# Swapping side chains on a minibinder for an EthD domain

The surface this binder covers, on an EthD domain-containing protein from Sphingomonadaceae, combines a helix carrying greasy and acidic side chains with a neighbouring hydrophobic pocket bordered by strands. All the complexes here were modelled, so both structures and binding outcomes are predictions rather than measurements.

Target sequence: MTVTVITLLKRRQGMSPQDFRAYYEGNHRKIGEAVLSGYATRYVRRYLTPMDGIDEPFDFDVVMEIDFPDEPTRDACFAALGDPQTLAMIVEDEEKLFDRSRIRTFTVTESASVMAR

Starting binder, 70 residues: MDEFLKSALEEILKEEGAEGFSQKTRDFLVERAKEFVKKDLPGADKATIEREVRKKLAKLVRLMSKPAKI

This is the structural model for those sequences.
Amino acid sequence: MTVTVITLLKRRQGMSPQDFRAYYEGNHRKIGEAVLSGYATRYVRRYLTPMDGIDEPFDFDVVMEIDFPDEPTRDACFAALGDPQTLAMIVEDEEKLFDRSRIRTFTVTESASVMAR
Amino acid sequence: MDEFLKSALEEILKEEGAEGFSQKTRDFLVERAKEFVKKDLPGADKATIEREVRKKLAKLVRLMSKPAKI
């Protein structure tokens, strides 16, 4: 049974989408991998591109997913992020790439259709 | 230095609504402020140290008051 956490993320003001992706994949992702190691089974960044080519102010840039094997593991992971050294490292780096006022995090209930071949 | 940093931190924790921070977190913040003074403010006068340390601590407390998002 997989437990999924979804986070919607917006790049900070003054950062291009290209610079944002480069920083997230080159820097912040590595922090995420280190702190999620031993807990998460999957860590995914889905970079969004508007199909109409128009960048709307209310758009998010990334749908980020973290999967865990169960709720106790998810809860233990987020509790471990409360360690002051760990927390400071993460939030100081988040400020470099995210608009932290625009971050929303959700638990997920999934309903899937079976699609015709 | 320690007593100044601890007093400044407690004022900032009250101002930011972060009085629930653990002693471990308080100790971490004091040590981070000491490192900041040593690295970024060598030779600075007392007034400069006080101003810049309070700014640094206030910012870090605000950042650490919200959950990490990764």

The binder's second and third helices lay against the target's P84 to E95 stretch, while its C-terminal tail reached the pocket around the target's L36 and Y43. Each design added swaps to the running best, initially this starting binder.

## R32K and K69F

Together, R32K and K69F were predicted to be neutral for binding. In the binder's second helix, lysine 32 gave up arginine's salt bridge to the target's E92. In the tail, phenylalanine 69 kept the backbone hydrogen bond to the target's E94 but leaned on T105 instead of I103. Neither swap was kept.

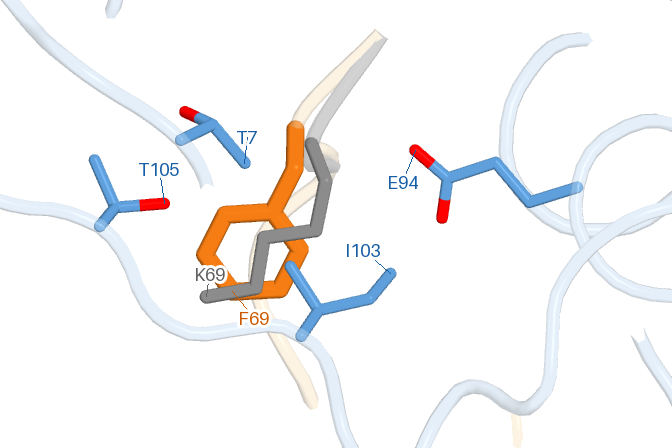
K69F beside the target's E94, I103 and T105, with the old side chain gray, the new one orange and target residues blue. Dashes in these pictures mark polar contacts in a single prediction; the text follows the consensus of the predictions, so the two can differ.

## L60I and M64F

The L60I/M64F variant was predicted to bind less strongly. In the binder's third helix, L60 had touched the target's E92, and M64 had nestled against P84, L87 and A88. Stiffer side chains may have fitted poorly, but the modelled placement was too uncertain to tell.

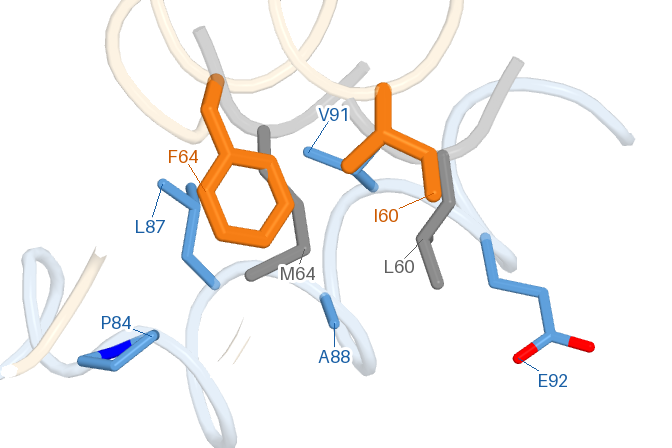
L60I and M64F with the target's P84, L87, A88 and E92.

## A8I and I70V

Predicted binding after A8I and I70V was far better than that of the running best. Position 8, in the binder's first helix, made no lasting target contact either way. Valine 70 kept backbone hydrogen bonds to the target's Y24, H28 and E94, added one to Y43, and traded contact with V35 and L81 for I90. The smaller side chain may have seated the tail better, though A8I could also have contributed. Both swaps were carried forward.

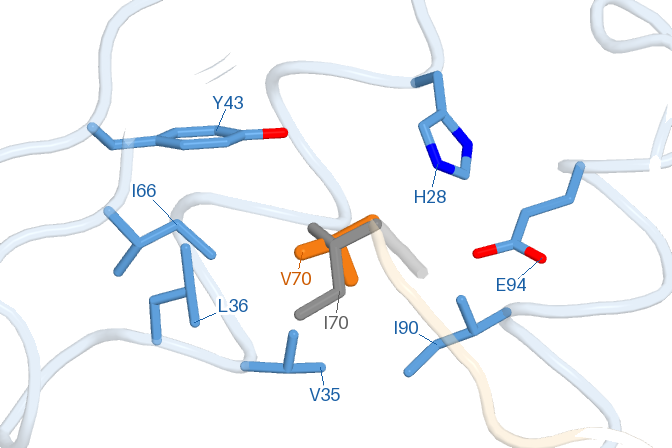
I70V among the target's H28, L36, Y43 and I90.

## F28Q and K69N

F28Q and K69N weakened modelled binding. Glutamine 28, in the binder's second helix, still met the target's P84 and Q85 but lost the ring's contact with A88. Asparagine 69 added hydrogen bonds to the target's H28 and E94, while the binder's V70 lost its bonds to them. Putting a polar group on a largely nonpolar patch at 28 was a plausible cost.

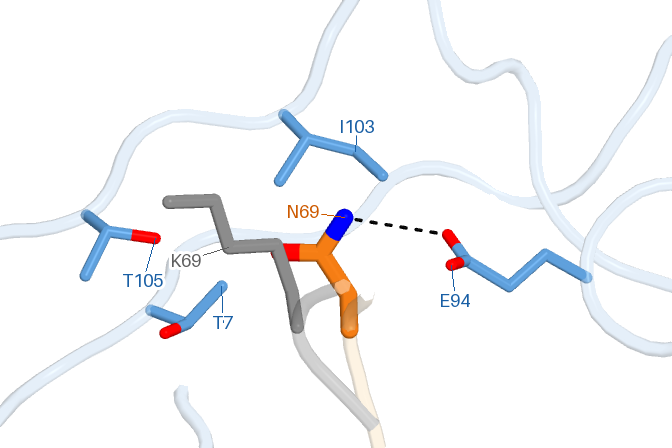
K69N with the target's T7, E94, I103 and T105.

## I12V and K69N

I12V with K69N was predicted to be highly favorable for binding. Position 12, in the binder's first helix, stayed clear of the target. Asparagine 69 again took over V70's backbone bond to the target's H28, and its short amide gave E94 a side-chain hydrogen bond that lysine had not. This cast suspicion on F28Q in the previous design, without separating the two present swaps. Both joined the running best.

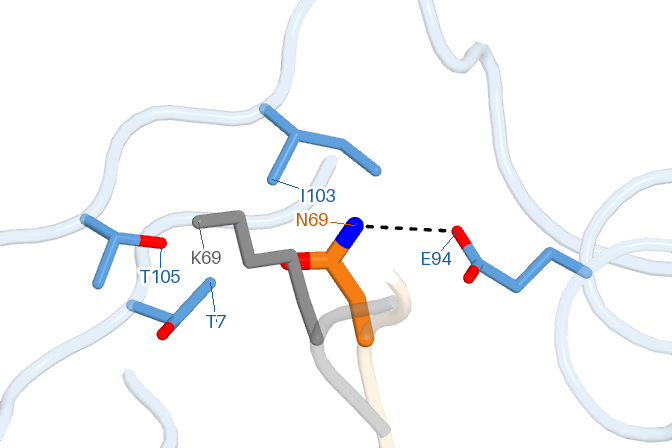
K69N beside the target's E94 and I103.

## A68P and N69R

The A68P/N69R variant was expected to bind less strongly. In the tail, proline 68 extended alanine's contact with the target's I90 to L81 and L87. Arginine 69 reached T7 and hydrogen-bonded to T105, but dropped the side-chain bond to E94. That loss, or proline's rigid backbone, may have outweighed the added contacts.

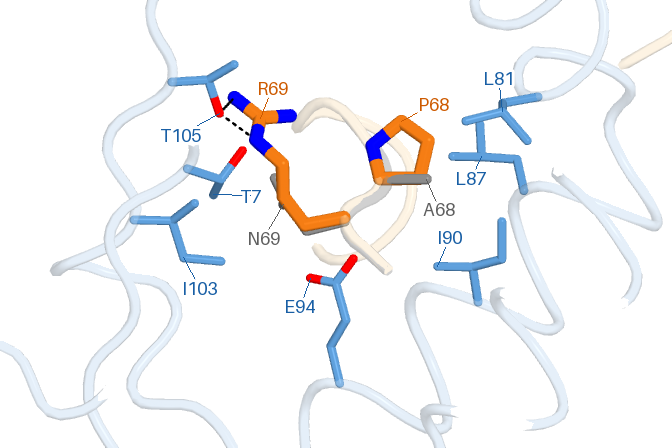
A68P and N69R with the target's L81, L87, I90, E94 and T105.

## F28Y and L63R

Computed binding after F28Y and L63R was far worse than that of the running best. Tyrosine 28 kept phenylalanine's contacts. Arginine 63, in the third helix, formed a salt bridge to the target's E95 but lost leucine's contact with E92. The binder's R32 and K59 also lost their bridges to E92 and E95, so the new charge seemed to disrupt existing pairings.

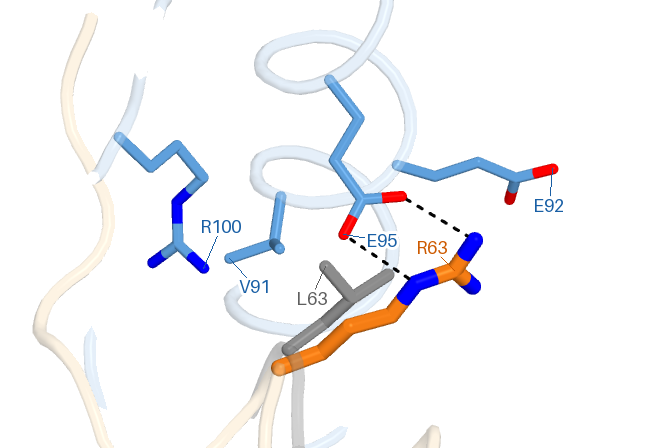
L63R with the target's V91, E92, E95 and R100.

## P67D and V70Y

P67D and V70Y sharply weakened predicted binding, and no reliable binding position emerged. The binder's P67 had only grazed the target, whereas V70 had sat against its G32, L36, Y43 and I90. Tyrosine may have overfilled that pocket, or aspartate may have been repelled by the target's nearby E94.

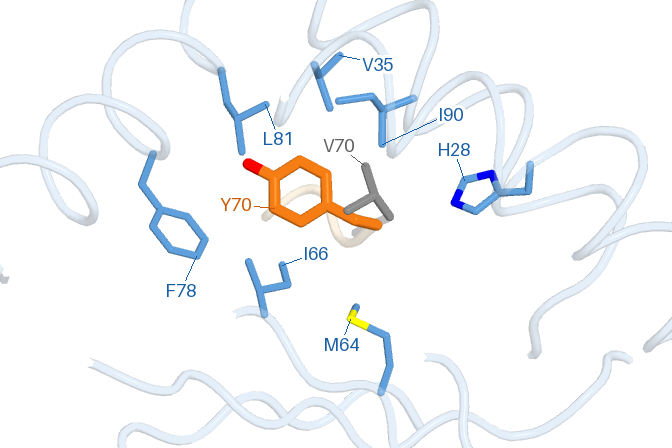
V70Y among the target's H28, V35, L81 and I90.

## K59D and A68P

K59D with A68P was predicted to be unfavorable for binding. Aspartate 59, in the third helix, put a negative charge where lysine had paired with the target's E95, and that bridge vanished. Proline 68 again reached the target's L81 and L87. The whole binder shifted, forming hydrogen bonds to the target's E71, R74 and D75 but losing its K24 bridge to D83.

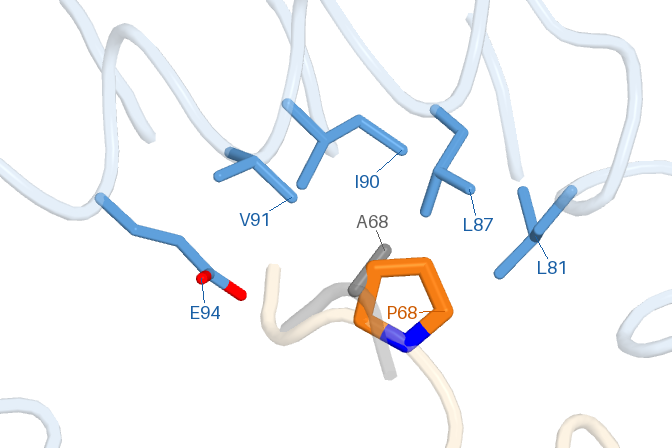
A68P beside the target's L81, L87 and I90.

## L63R and N69M

The L63R/N69M variant was predicted to bind far less strongly, and the model could not place it with confidence. The binder's L63 had covered the target's V91, and N69 had hydrogen-bonded to E94. Arginine is a poor match for a greasy contact, and methionine lacks asparagine's amide, so either may have hurt.

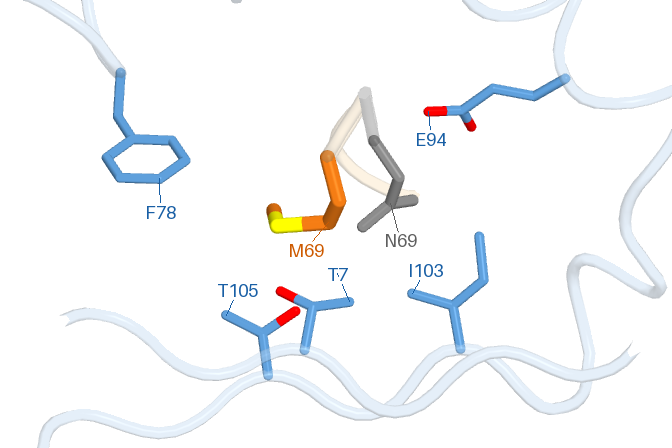
N69M with the target's E94, I103 and T105.

## M64F and V70L

Modelled binding after M64F and V70L was far worse than that of the running best. Phenylalanine 64 touched the same target residues as methionine, and leucine 70 kept valine's contacts while adding V35. The binder's L60 left the target's E92. Crowding was possible, but these contacts did little to explain so large a drop.

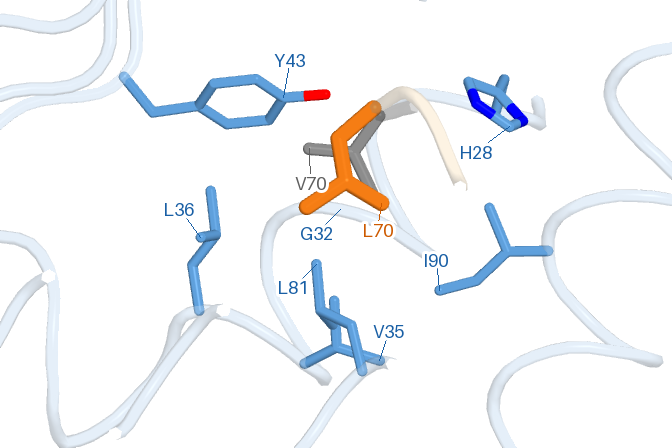
V70L among the target's V35, L36, Y43 and I90.

## P67L and A68S

P67L and A68S greatly weakened predicted binding, leaving the binder's position uncertain. Losing proline 67 may have loosened the tail, while serine 68 introduced a hydroxyl where alanine's methyl had met the target's greasy I90.

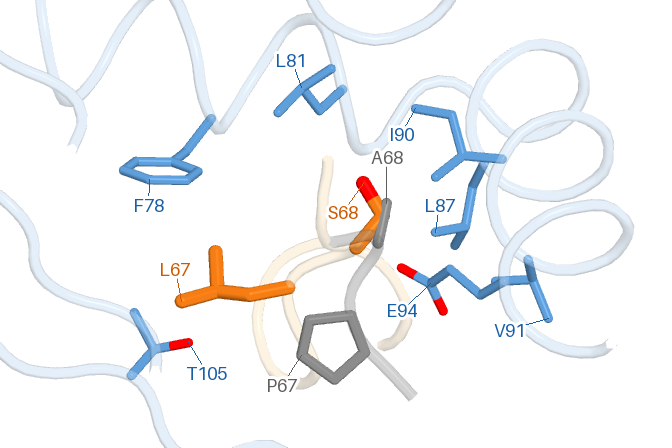
P67L and A68S with the target's L87, I90 and E94.

## K38E and N69K

K38E with N69K was computed to be unfavorable for binding. Position 38, in the binder's second helix, had no consistent target contact with either charge. Restoring lysine 69 removed the backbone bond to the target's H28 and the side-chain bond to E94, although the binder's V70 regained a bond to E94. This supported a role for asparagine, though K38E could have mattered too.

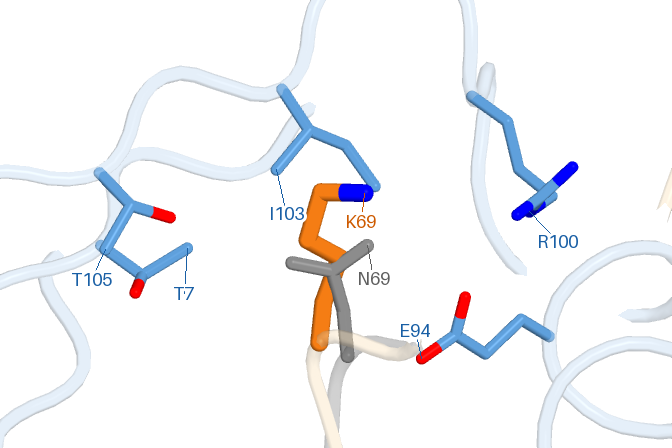
N69K with the target's E94, R100 and I103.

## F28Y and R32K

The F28Y/R32K variant was predicted to bind less strongly. Tyrosine 28 again preserved the contacts with the target's P84, Q85 and A88. Lysine 32 lost the bridge to E92, and the binder's K59 lost its bridge to E95. Because R32K had earlier appeared in a neutral pair, it could not simply take the blame.

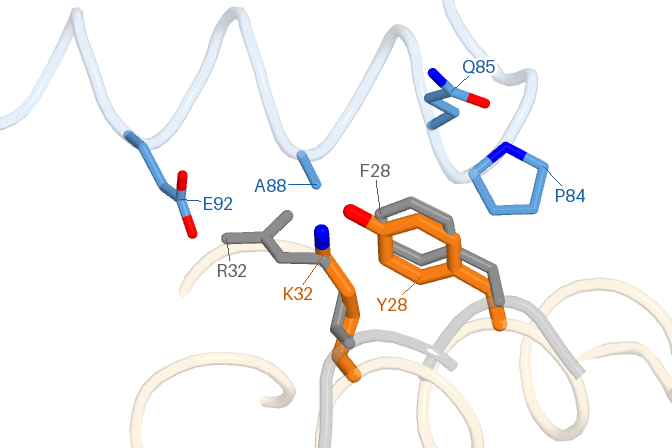
F28Y and R32K with the target's P84, Q85, A88 and E92.

## M64Y and V70L

Expected binding after M64Y and V70L was far worse than that of the running best. Tyrosine 64 moved off the target's P84 toward V91 and hydrogen-bonded to E92, which the binder's L60 no longer touched. Leucine 70 again added V35. Extra bulk at either position may have disturbed the fit.

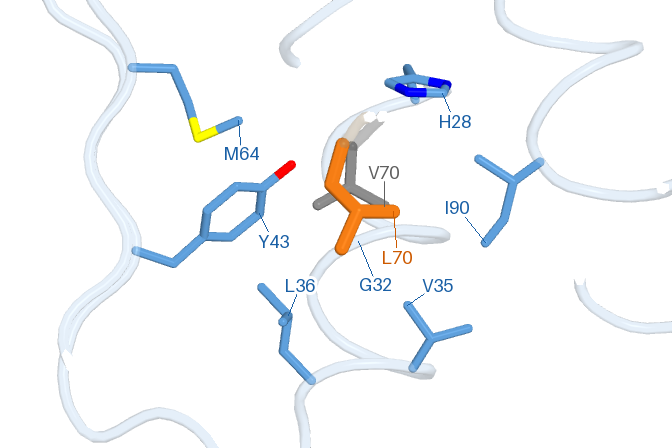
V70L with the target's G32, V35, L36 and Y43.

## L63F and M64F

In the prediction, L63F and M64F weakened binding greatly, and no dependable complex formed. The binder's L63 and M64 had lain along the target's helix, against V91 and A88 respectively. Adjacent rigid rings may have been too bulky there.

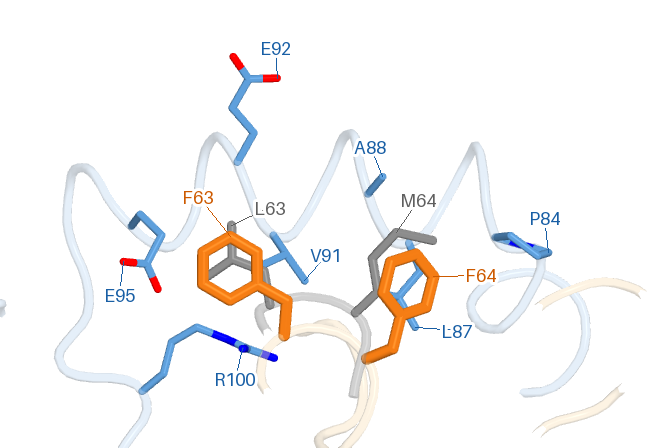
L63F and M64F with the target's L87, A88, V91 and E92.

## F28M and K66I

F28M with K66I was predicted to be highly unfavorable for binding. Methionine 28 met the same target residues as the ring had. At the start of the tail, isoleucine 66 replaced lysine's side-chain hydrogen bond to the backbone of the target's R100 with a main-chain bond and nonpolar contact. These modest changes left the size of the drop unexplained.

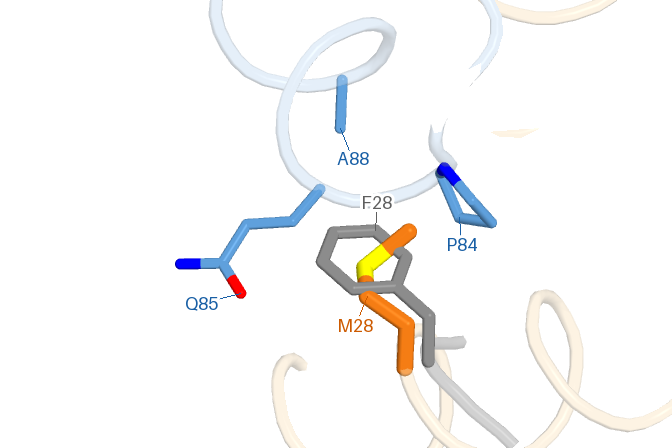
F28M against the target's P84, Q85 and A88.

## What this target wants from a binder

The best design carried A8I, I12V, K69N and I70V. It was predicted to bind far better than the starting binder, with a confidently modelled interface.

Final binder: MDEFLKSILEEVLKEEGAEGFSQKTRDFLVERAKEFVKKDLPGADKATIEREVRKKLAKLVRLMSKPANV

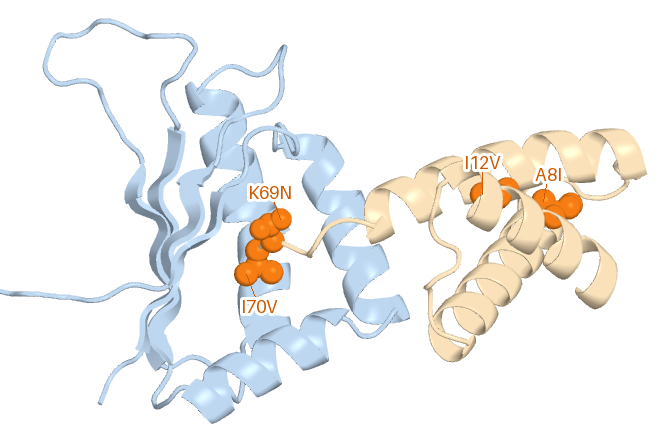
The final complex, with the target pale blue, the binder pale orange and the changed side chains as orange spheres.

Since swaps always came in pairs, preferences at single positions remain inferences. In the binder's tail, the predictions favor a compact hydrophobic valine at 70 for the pocket lined by the target's L36, Y43 and I90, and asparagine at 69 to hydrogen-bond with E94. They also favor retaining K66, P67 and A68. The binder's I8 and V12 accompanied the gains, though the contacts did not explain any role for them.

Along the target's helix, the predictions favor the binder's nonpolar F28, L60, L63 and M64, flanked by positive K24, R32 and K59 facing the target's D83, E92 and E95. They argue against rings at binder positions 63 and 64, arginine at 63, an acid at 59, proline at 68, and side chains larger than valine at 70, even when these add contacts.